Student: The target is a subtilisin inhibitor domain-containing protein from Pseudonocardiaceae, and the binder is a nanobody.

The target sequence is: MAFFEPIGACVLALACMAPAQPAESTFQLTSHDTRGRVGTVSLTCEPTGGSHPRRGNACDKLSEVDGKFDRLRAEPRACTLEYNPVDVSAVGKWRGEPVTFRTSYANPCVADNESAGVFTF

The starting nanobody is: QVQLQESGGGLVQAGGSLRLSCTTSGFTGSIALVSWFRQAPGEEREFVGRIFTLDGNTRYADSVKGRFTISRDNAKNTFYLQMNSLKTEDTAVYYCAALPYNENTLYWGQGTQVTVSS

Predicted complex (target, then binder):
Amino acid sequence: MAFFEPIGACVLALACMAPAQPAESTFQLTSHDTRGRVGTVSLTCEPTGGSHPRRGNACDKLSEVDGKFDRLRAEPRACTLEYNPVDVSAVGKWRGEPVTFRTSYANPCVADNESAGVFTF
Amino acid sequence: QVQLQESGGGLVQAGGSLRLSCTTSGFTGSIALVSWFRQAPGEEREFVGRIFTLDGNTRYADSVKGRFTISRDNAKNTFYLQMNSLKTEDTAVYYCAALPYNENTLYWGQGTQVTVSS
């Protein structure tokens, strides 16, 4: 016999039906280059969500490294030698543990490669 | 209504110092970073420096590194550009720009003129 929810929660149940369960992992990701190209996205994992355009890939790649942004692996791809530093940050939690990560890549191609697309948005 | 207002510009002798302020208002969410840019007449806009608000990390263009410092008021919506050892080449209109979280474009101030005389 399934236990039903309290009847008085139906107005709150529309609110309850609207919110997904809190994600195990949440981040704000930021990218900034020296030409004024910028971006910030939200990313949630388990379940996947947020505004990151490649959030499924981002969560998969972070899961492979247990949320260790410094362990994201380079993709085998050639990049130009353009010098246009991309400064990135990630602030949030991975499976409940606080994470703060900040680094620089030589240019946007390197940023995409070496972050496995996690900082491409 | 989001606004950024630069102030503190003016005329200064080479070798001197000047402090610019960038006052932000009307943001509904937190600001992720503030950048400073400059533009001299007939030139393209040039990156000067940027500060991440969460941890205070900064980056500067090579042309100003060691002479310029970005900081913020811990309790206020104000960011500063301290400019030391000024050169005539630093003459430009200086702009601050802010990136709030969950946005992909900068909000720009109106600019303040800095003129460095020899």

How does it sit on the target?

Tutor: Every structure and outcome we discuss is a computational prediction, not a measurement. Numbering is sequential along each chain, with no antibody scheme.

The nanobody covers a surface made mostly of strands. In CDR2, Arg50 and Arg59 form salt bridges with target Asp87, Asp55 pairs with target Arg102, and Phe52 lies against both of those target residues. CDR1 meets target His32, as does framework Phe47. CDR3 runs along target Val38 to Ser42, making hydrogen bonds that involve the backbone.

Student: What does Asp55Trp in CDR2 do?

Tutor: The predicted effect is strongly negative. Aspartate pairs with target Arg102, whereas the tryptophan variant has no reliable placement. Losing the charge or adding bulk could be responsible. The starting design remains the incumbent, our best so far.

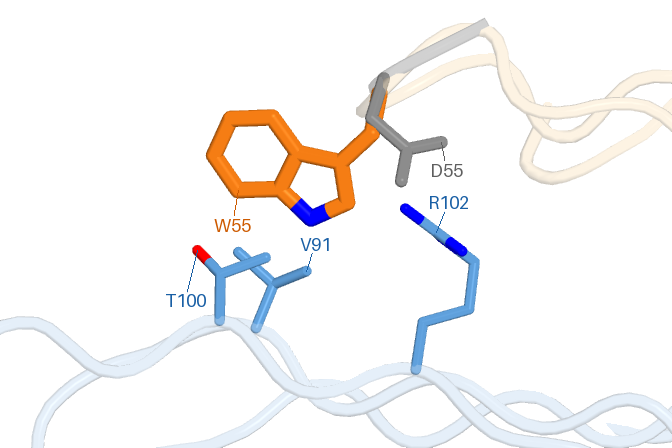
Asp55Trp is overlaid on the earlier pose, with the old side chain gray, the new one orange and target Val91, Thr100 and Arg102 blue. Throughout, dashed lines are the polar contacts of just the one model drawn; some don't hold up in repeat predictions, and the text doesn't count them.

Student: And Asn102Gly in CDR3?

Tutor: It scores about level with the incumbent, which stays. The hydrogen bond to the backbone of target Ser42 goes, as does binder Asp55's packing against target Arg102, but glycine keeps the backbone bond to target Thr40. The asparagine side chain seems dispensable.

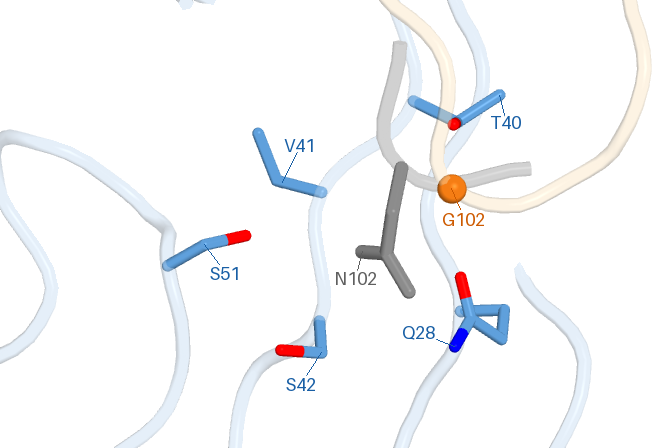
Asn102Gly is shown with target Gln28, Thr40, Val41 and Ser42.

Student: How does Leu54Ile in CDR2 fare?

Tutor: The modelled interface improves, and the mutation is kept. Both side chains touch target Val91, while binder Leu99 loses contact with target Gly39. Isoleucine branches nearer the backbone and may suit the loop better, but the contacts do not explain the gain.

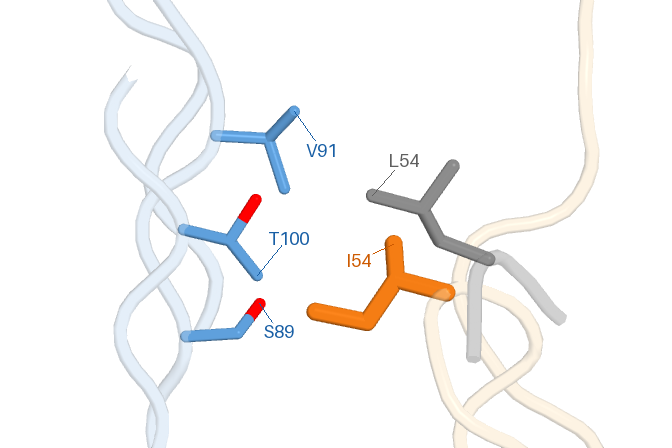
Leu54Ile appears beside target Ser89, Val91 and Thr100.

Student: What about Asp55Trp with Ile54 in place?

Tutor: It scores far below the incumbent and is dropped. Asp55 still pairs with target Arg102 in this background, and tryptophan again leaves the binding mode uncertain. A small acid appears well matched to that positive charge.

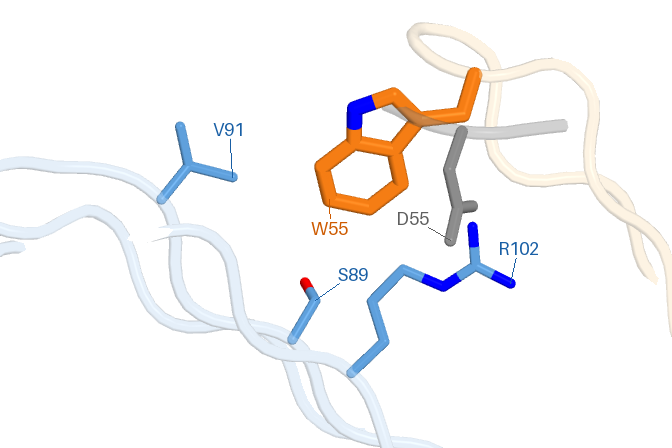
Asp55Trp is drawn with target Ser89, Val91 and Arg102.

Student: What happens with Ala32Asn in CDR1?

Tutor: It is computed to be favorable and joins the incumbent. Alanine only grazes target Thr30, while asparagine hydrogen-bonds to target Thr30 and Ser89. Its longer, polar side chain probably helps by reaching hydroxyls that a methyl group cannot bond with. Other contacts shift too: binder Phe37 and Tyr101 gain target Arg35 and Val91 respectively, while binder Arg59 loses its hydrogen bond to target Ser104.

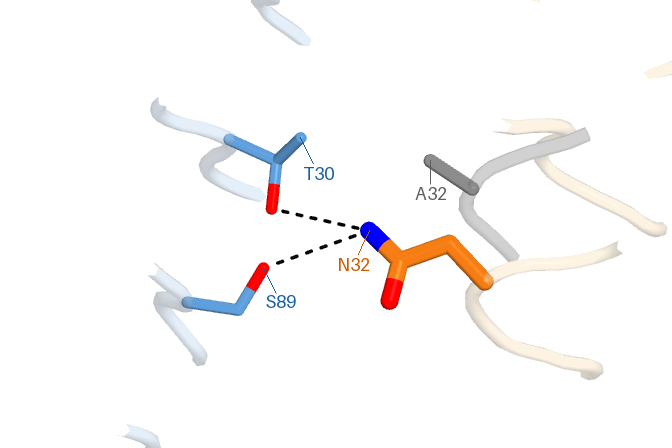
Ala32Asn is shown with target Thr30 and Ser89.

Student: How about Arg50Thr in CDR2?

Tutor: The modelled interface deteriorates sharply, so Arg50 stays. Although close to the like charge of target Arg102, it forms a salt bridge with target Asp87 and a hydrogen bond with target Ser104. Short, neutral threonine presumably cannot replace these, and the variant finds no dependable position.

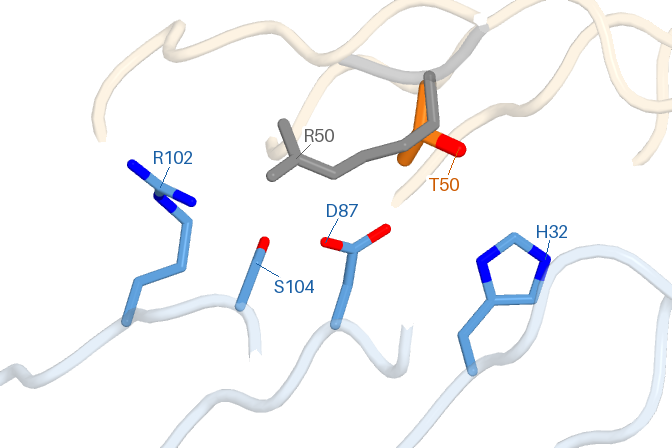
Arg50Thr appears among target His32, Asp87, Arg102 and Ser104.

Student: What does Leu106Ala in CDR3 give?

Tutor: A large negative predicted effect, so it is discarded. Leucine rests against target His32, Gly36 and Val38; with alanine, the complex cannot be modelled with confidence. A methyl group is probably too small to cover that patch.

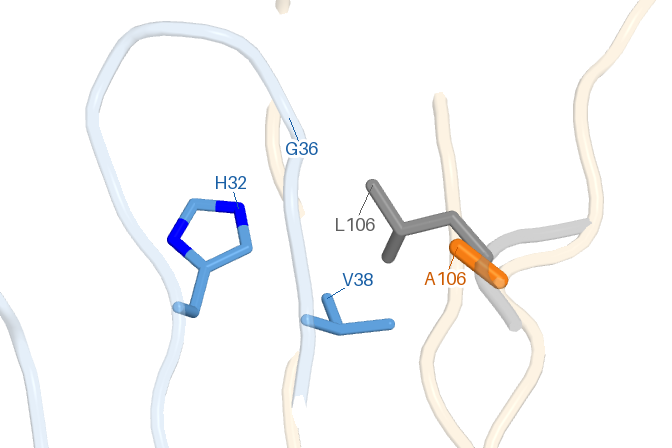
Leu106Ala is overlaid on the earlier pose near target His32, Gly36 and Val38.

Student: And Phe52Leu in CDR2?

Tutor: That scores far below the incumbent, which keeps Phe52. The ring spans target Asp87, Val88, Ser89 and Arg102, while the leucine variant has no settled placement. Hydrophobicity alone seems insufficient, perhaps because a flat ring fits better against the strand and the arginine.

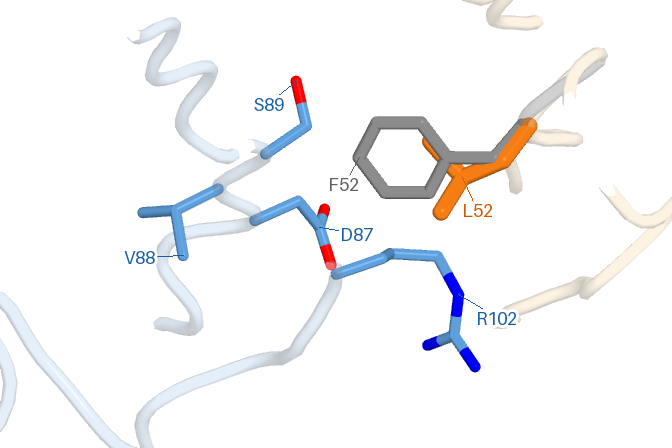
Phe52Leu is laid onto the earlier pose with target Asp87, Val88, Ser89 and Arg102.

Student: What comes of Arg59Ser, also in CDR2?

Tutor: It is computed to be highly unfavorable and is not kept. Arginine touches target Pro85 and pairs with target Asp87. Serine lacks that reach and charge, and no trustworthy arrangement emerges, suggesting that binder Arg50 cannot compensate.

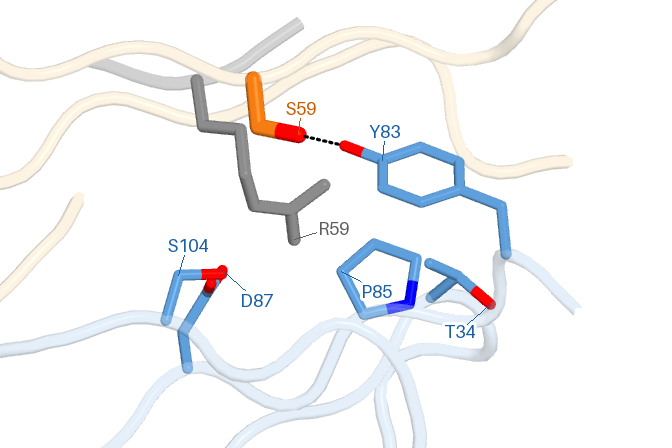
Arg59Ser is drawn with target Tyr83, Pro85, Asp87 and Ser104.

Student: How does the trial of Asn57Trp + Thr105Ile turn out?

Tutor: The modelled interface deteriorates greatly, and neither is carried forward. In CDR2, Asn57 hydrogen-bonds to target Arg102; tryptophan lies against that arginine and target Asp87 without the bond. In CDR3, residue 105 only brushes target Val38 either way. Binder Asn32 also loses its bond to target Ser89. Crowding the charged patch is a plausible cause, but the two mutations are not separated.

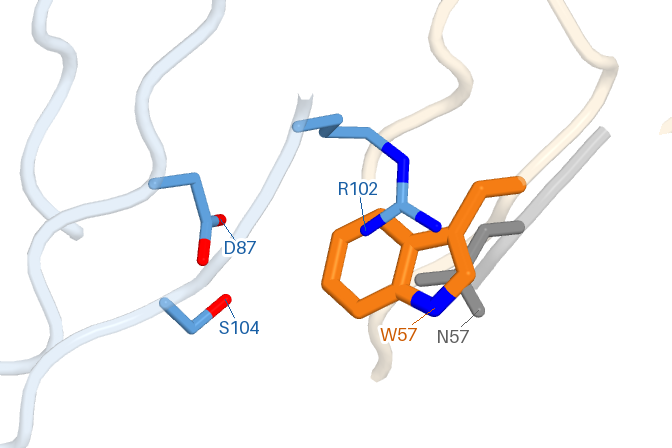
Asn57Trp is shown with target Asp87, Arg102 and Ser104.

Student: What about Leu99Met in CDR3?

Tutor: The predicted effect is strongly negative, so Leu99 stays. Methionine keeps leucine's contact with target Val38 and adds target Thr30. However, binder Glu103 loses its backbone hydrogen bond to target Thr40, and binder Ile54 leaves target Thr100. The longer chain may gain its contact by disturbing the wider fit.

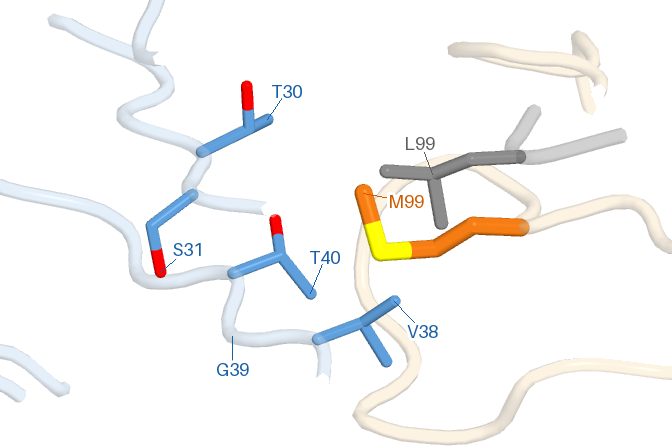
Leu99Met appears with target Thr30, Val38, Gly39 and Thr40.

Student: And Arg50Lys?

Tutor: It scores far below the incumbent and is set aside. Lysine keeps the charge, yet its variant cannot be placed reliably. Together with the threonine result, this suggests that arginine's reach and broad hydrogen-bonding tip matter for engaging target Asp87 and Ser104.

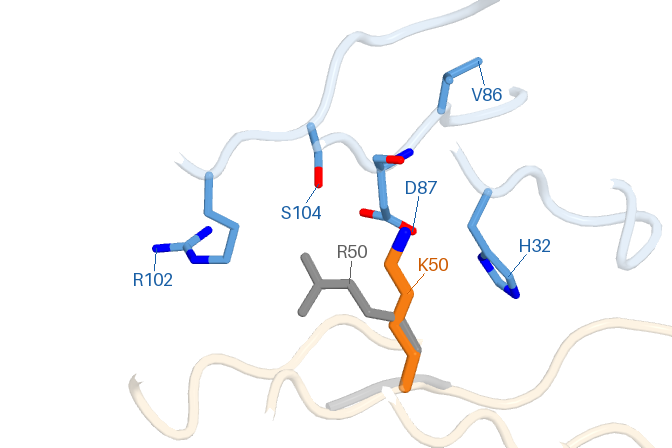
Arg50Lys is overlaid on the earlier pose beside target His32, Asp87, Arg102 and Ser104.

Student: What does Ile54Ser do?

Tutor: It is computed to be unfavorable, and Ile54 remains. Serine trades packing against target Thr100 for a hydrogen bond to target Arg102. Meanwhile, binder Asn32 loses its bond to target Ser89, and binder Phe52 loses contact with target Asp87. Since isoleucine also beats leucine, both nonpolar character and shape may count here.

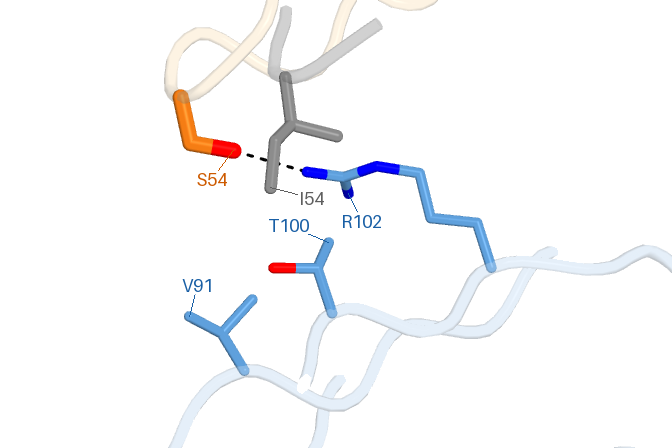
Ile54Ser is drawn with target Val91, Thr100 and Arg102.

Student: How does Gly29Ser + Asn104Met fare?

Tutor: It scores far above the incumbent and replaces it. In CDR3, Asn104 touches target Thr40 and bonds to its backbone; methionine gives up the bond but lies across target Gln28, Thr40, Val41 and Ser42. Residue 29 in CDR1 makes no lasting target contact before or after. Elsewhere, binder Asn32 switches a hydrogen bond from target Thr30 to Gln28, and binder Phe47 moves from target Thr34 to Arg35 and Gly36. Methionine's broader packing could explain the gain, but serine might influence its own loop, so the credit belongs to the pair.

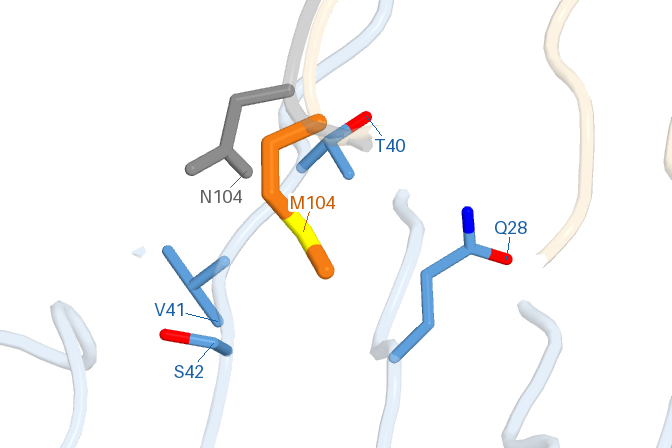
Asn104Met is shown with target Gln28, Thr40, Val41 and Ser42, with the old binder laid onto the new pose.

Student: What is the effect of Phe52Met?

Tutor: The modelled interface deteriorates severely, so the incumbent stands. Phenylalanine now rests against target Asp87, Ser89 and Arg102, and methionine leaves the docking uncertain. A flexible chain apparently cannot stand in for the rigid ring.

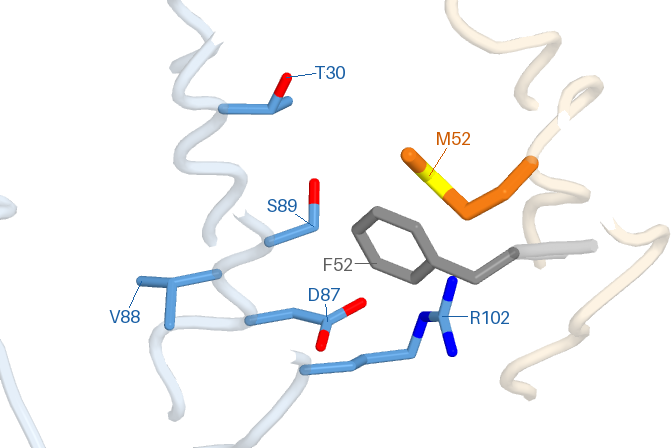
Phe52Met appears among target Thr30, Asp87, Ser89 and Arg102.

Student: And Phe52Asn?

Tutor: The predicted effect is strongly negative, and Phe52 is retained. No convincing complex emerges with asparagine. Its amide is flat but small and polar, so it probably cannot cover target Asp87, Ser89 and Arg102 as the ring does.

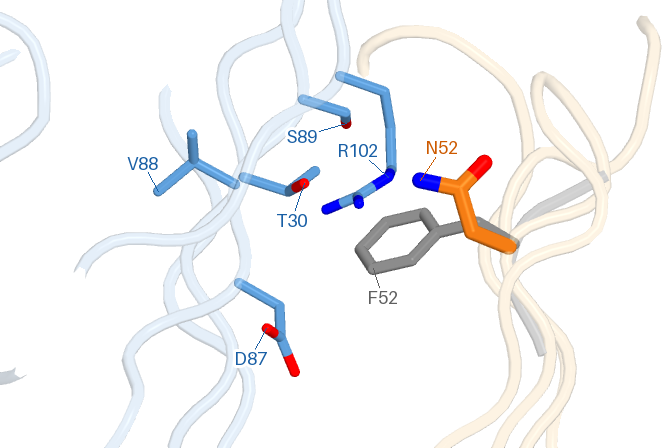
Phe52Asn is overlaid on the earlier pose with target Thr30, Asp87, Ser89 and Arg102.

Student: Which design is best overall?

Tutor: The one carrying Gly29Ser + Ala32Asn + Leu54Ile + Asn104Met. It scores far above the start, and its interface is predicted with confidence.

Its sequence is: QVQLQESGGGLVQAGGSLRLSCTTSGFTSSINLVSWFRQAPGEEREFVGRIFTIDGNTRYADSVKGRFTISRDNAKNTFYLQMNSLKTEDTAVYYCAALPYNEMTLYWGQGTQVTVSS

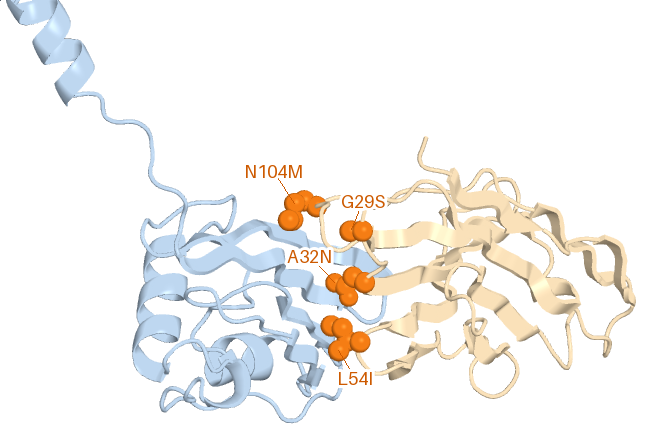
The whole final complex has the target pale blue and the binder pale orange, with side chains that differ from the start as orange spheres.

Student: So what does this target want from a binder?

Tutor: The predictions favor a CDR2 that complements the target's charges: arginines at binder positions 50 and 59 for target Asp87, and aspartate at 55 for target Arg102. Alongside them, they favor the binder's Phe52 ring and nonpolar, branched Ile54.

In CDR1, they prefer Asn32, whose amide ends up bonding to target Gln28 and Ser89. In CDR3, they favor leucines at 99 and 106 over the target's Val38 to Thr40 stretch. Binder Met104, introduced together with Ser29, extends the packing along that strand, while the side chain of binder Asn102 seems to matter little.

They argue against removing the paired charges, substituting lysine at binder position 50, replacing the ring at 52 with a nonaromatic side chain, shrinking 106, or using serine at 54 or methionine at 99. Tryptophan near target Arg102 also looks risky, though the evidence at binder position 57 comes from a double mutation. In these models, a new contact is not enough on its own: it has to be weighed against what the rest of the interface gives up.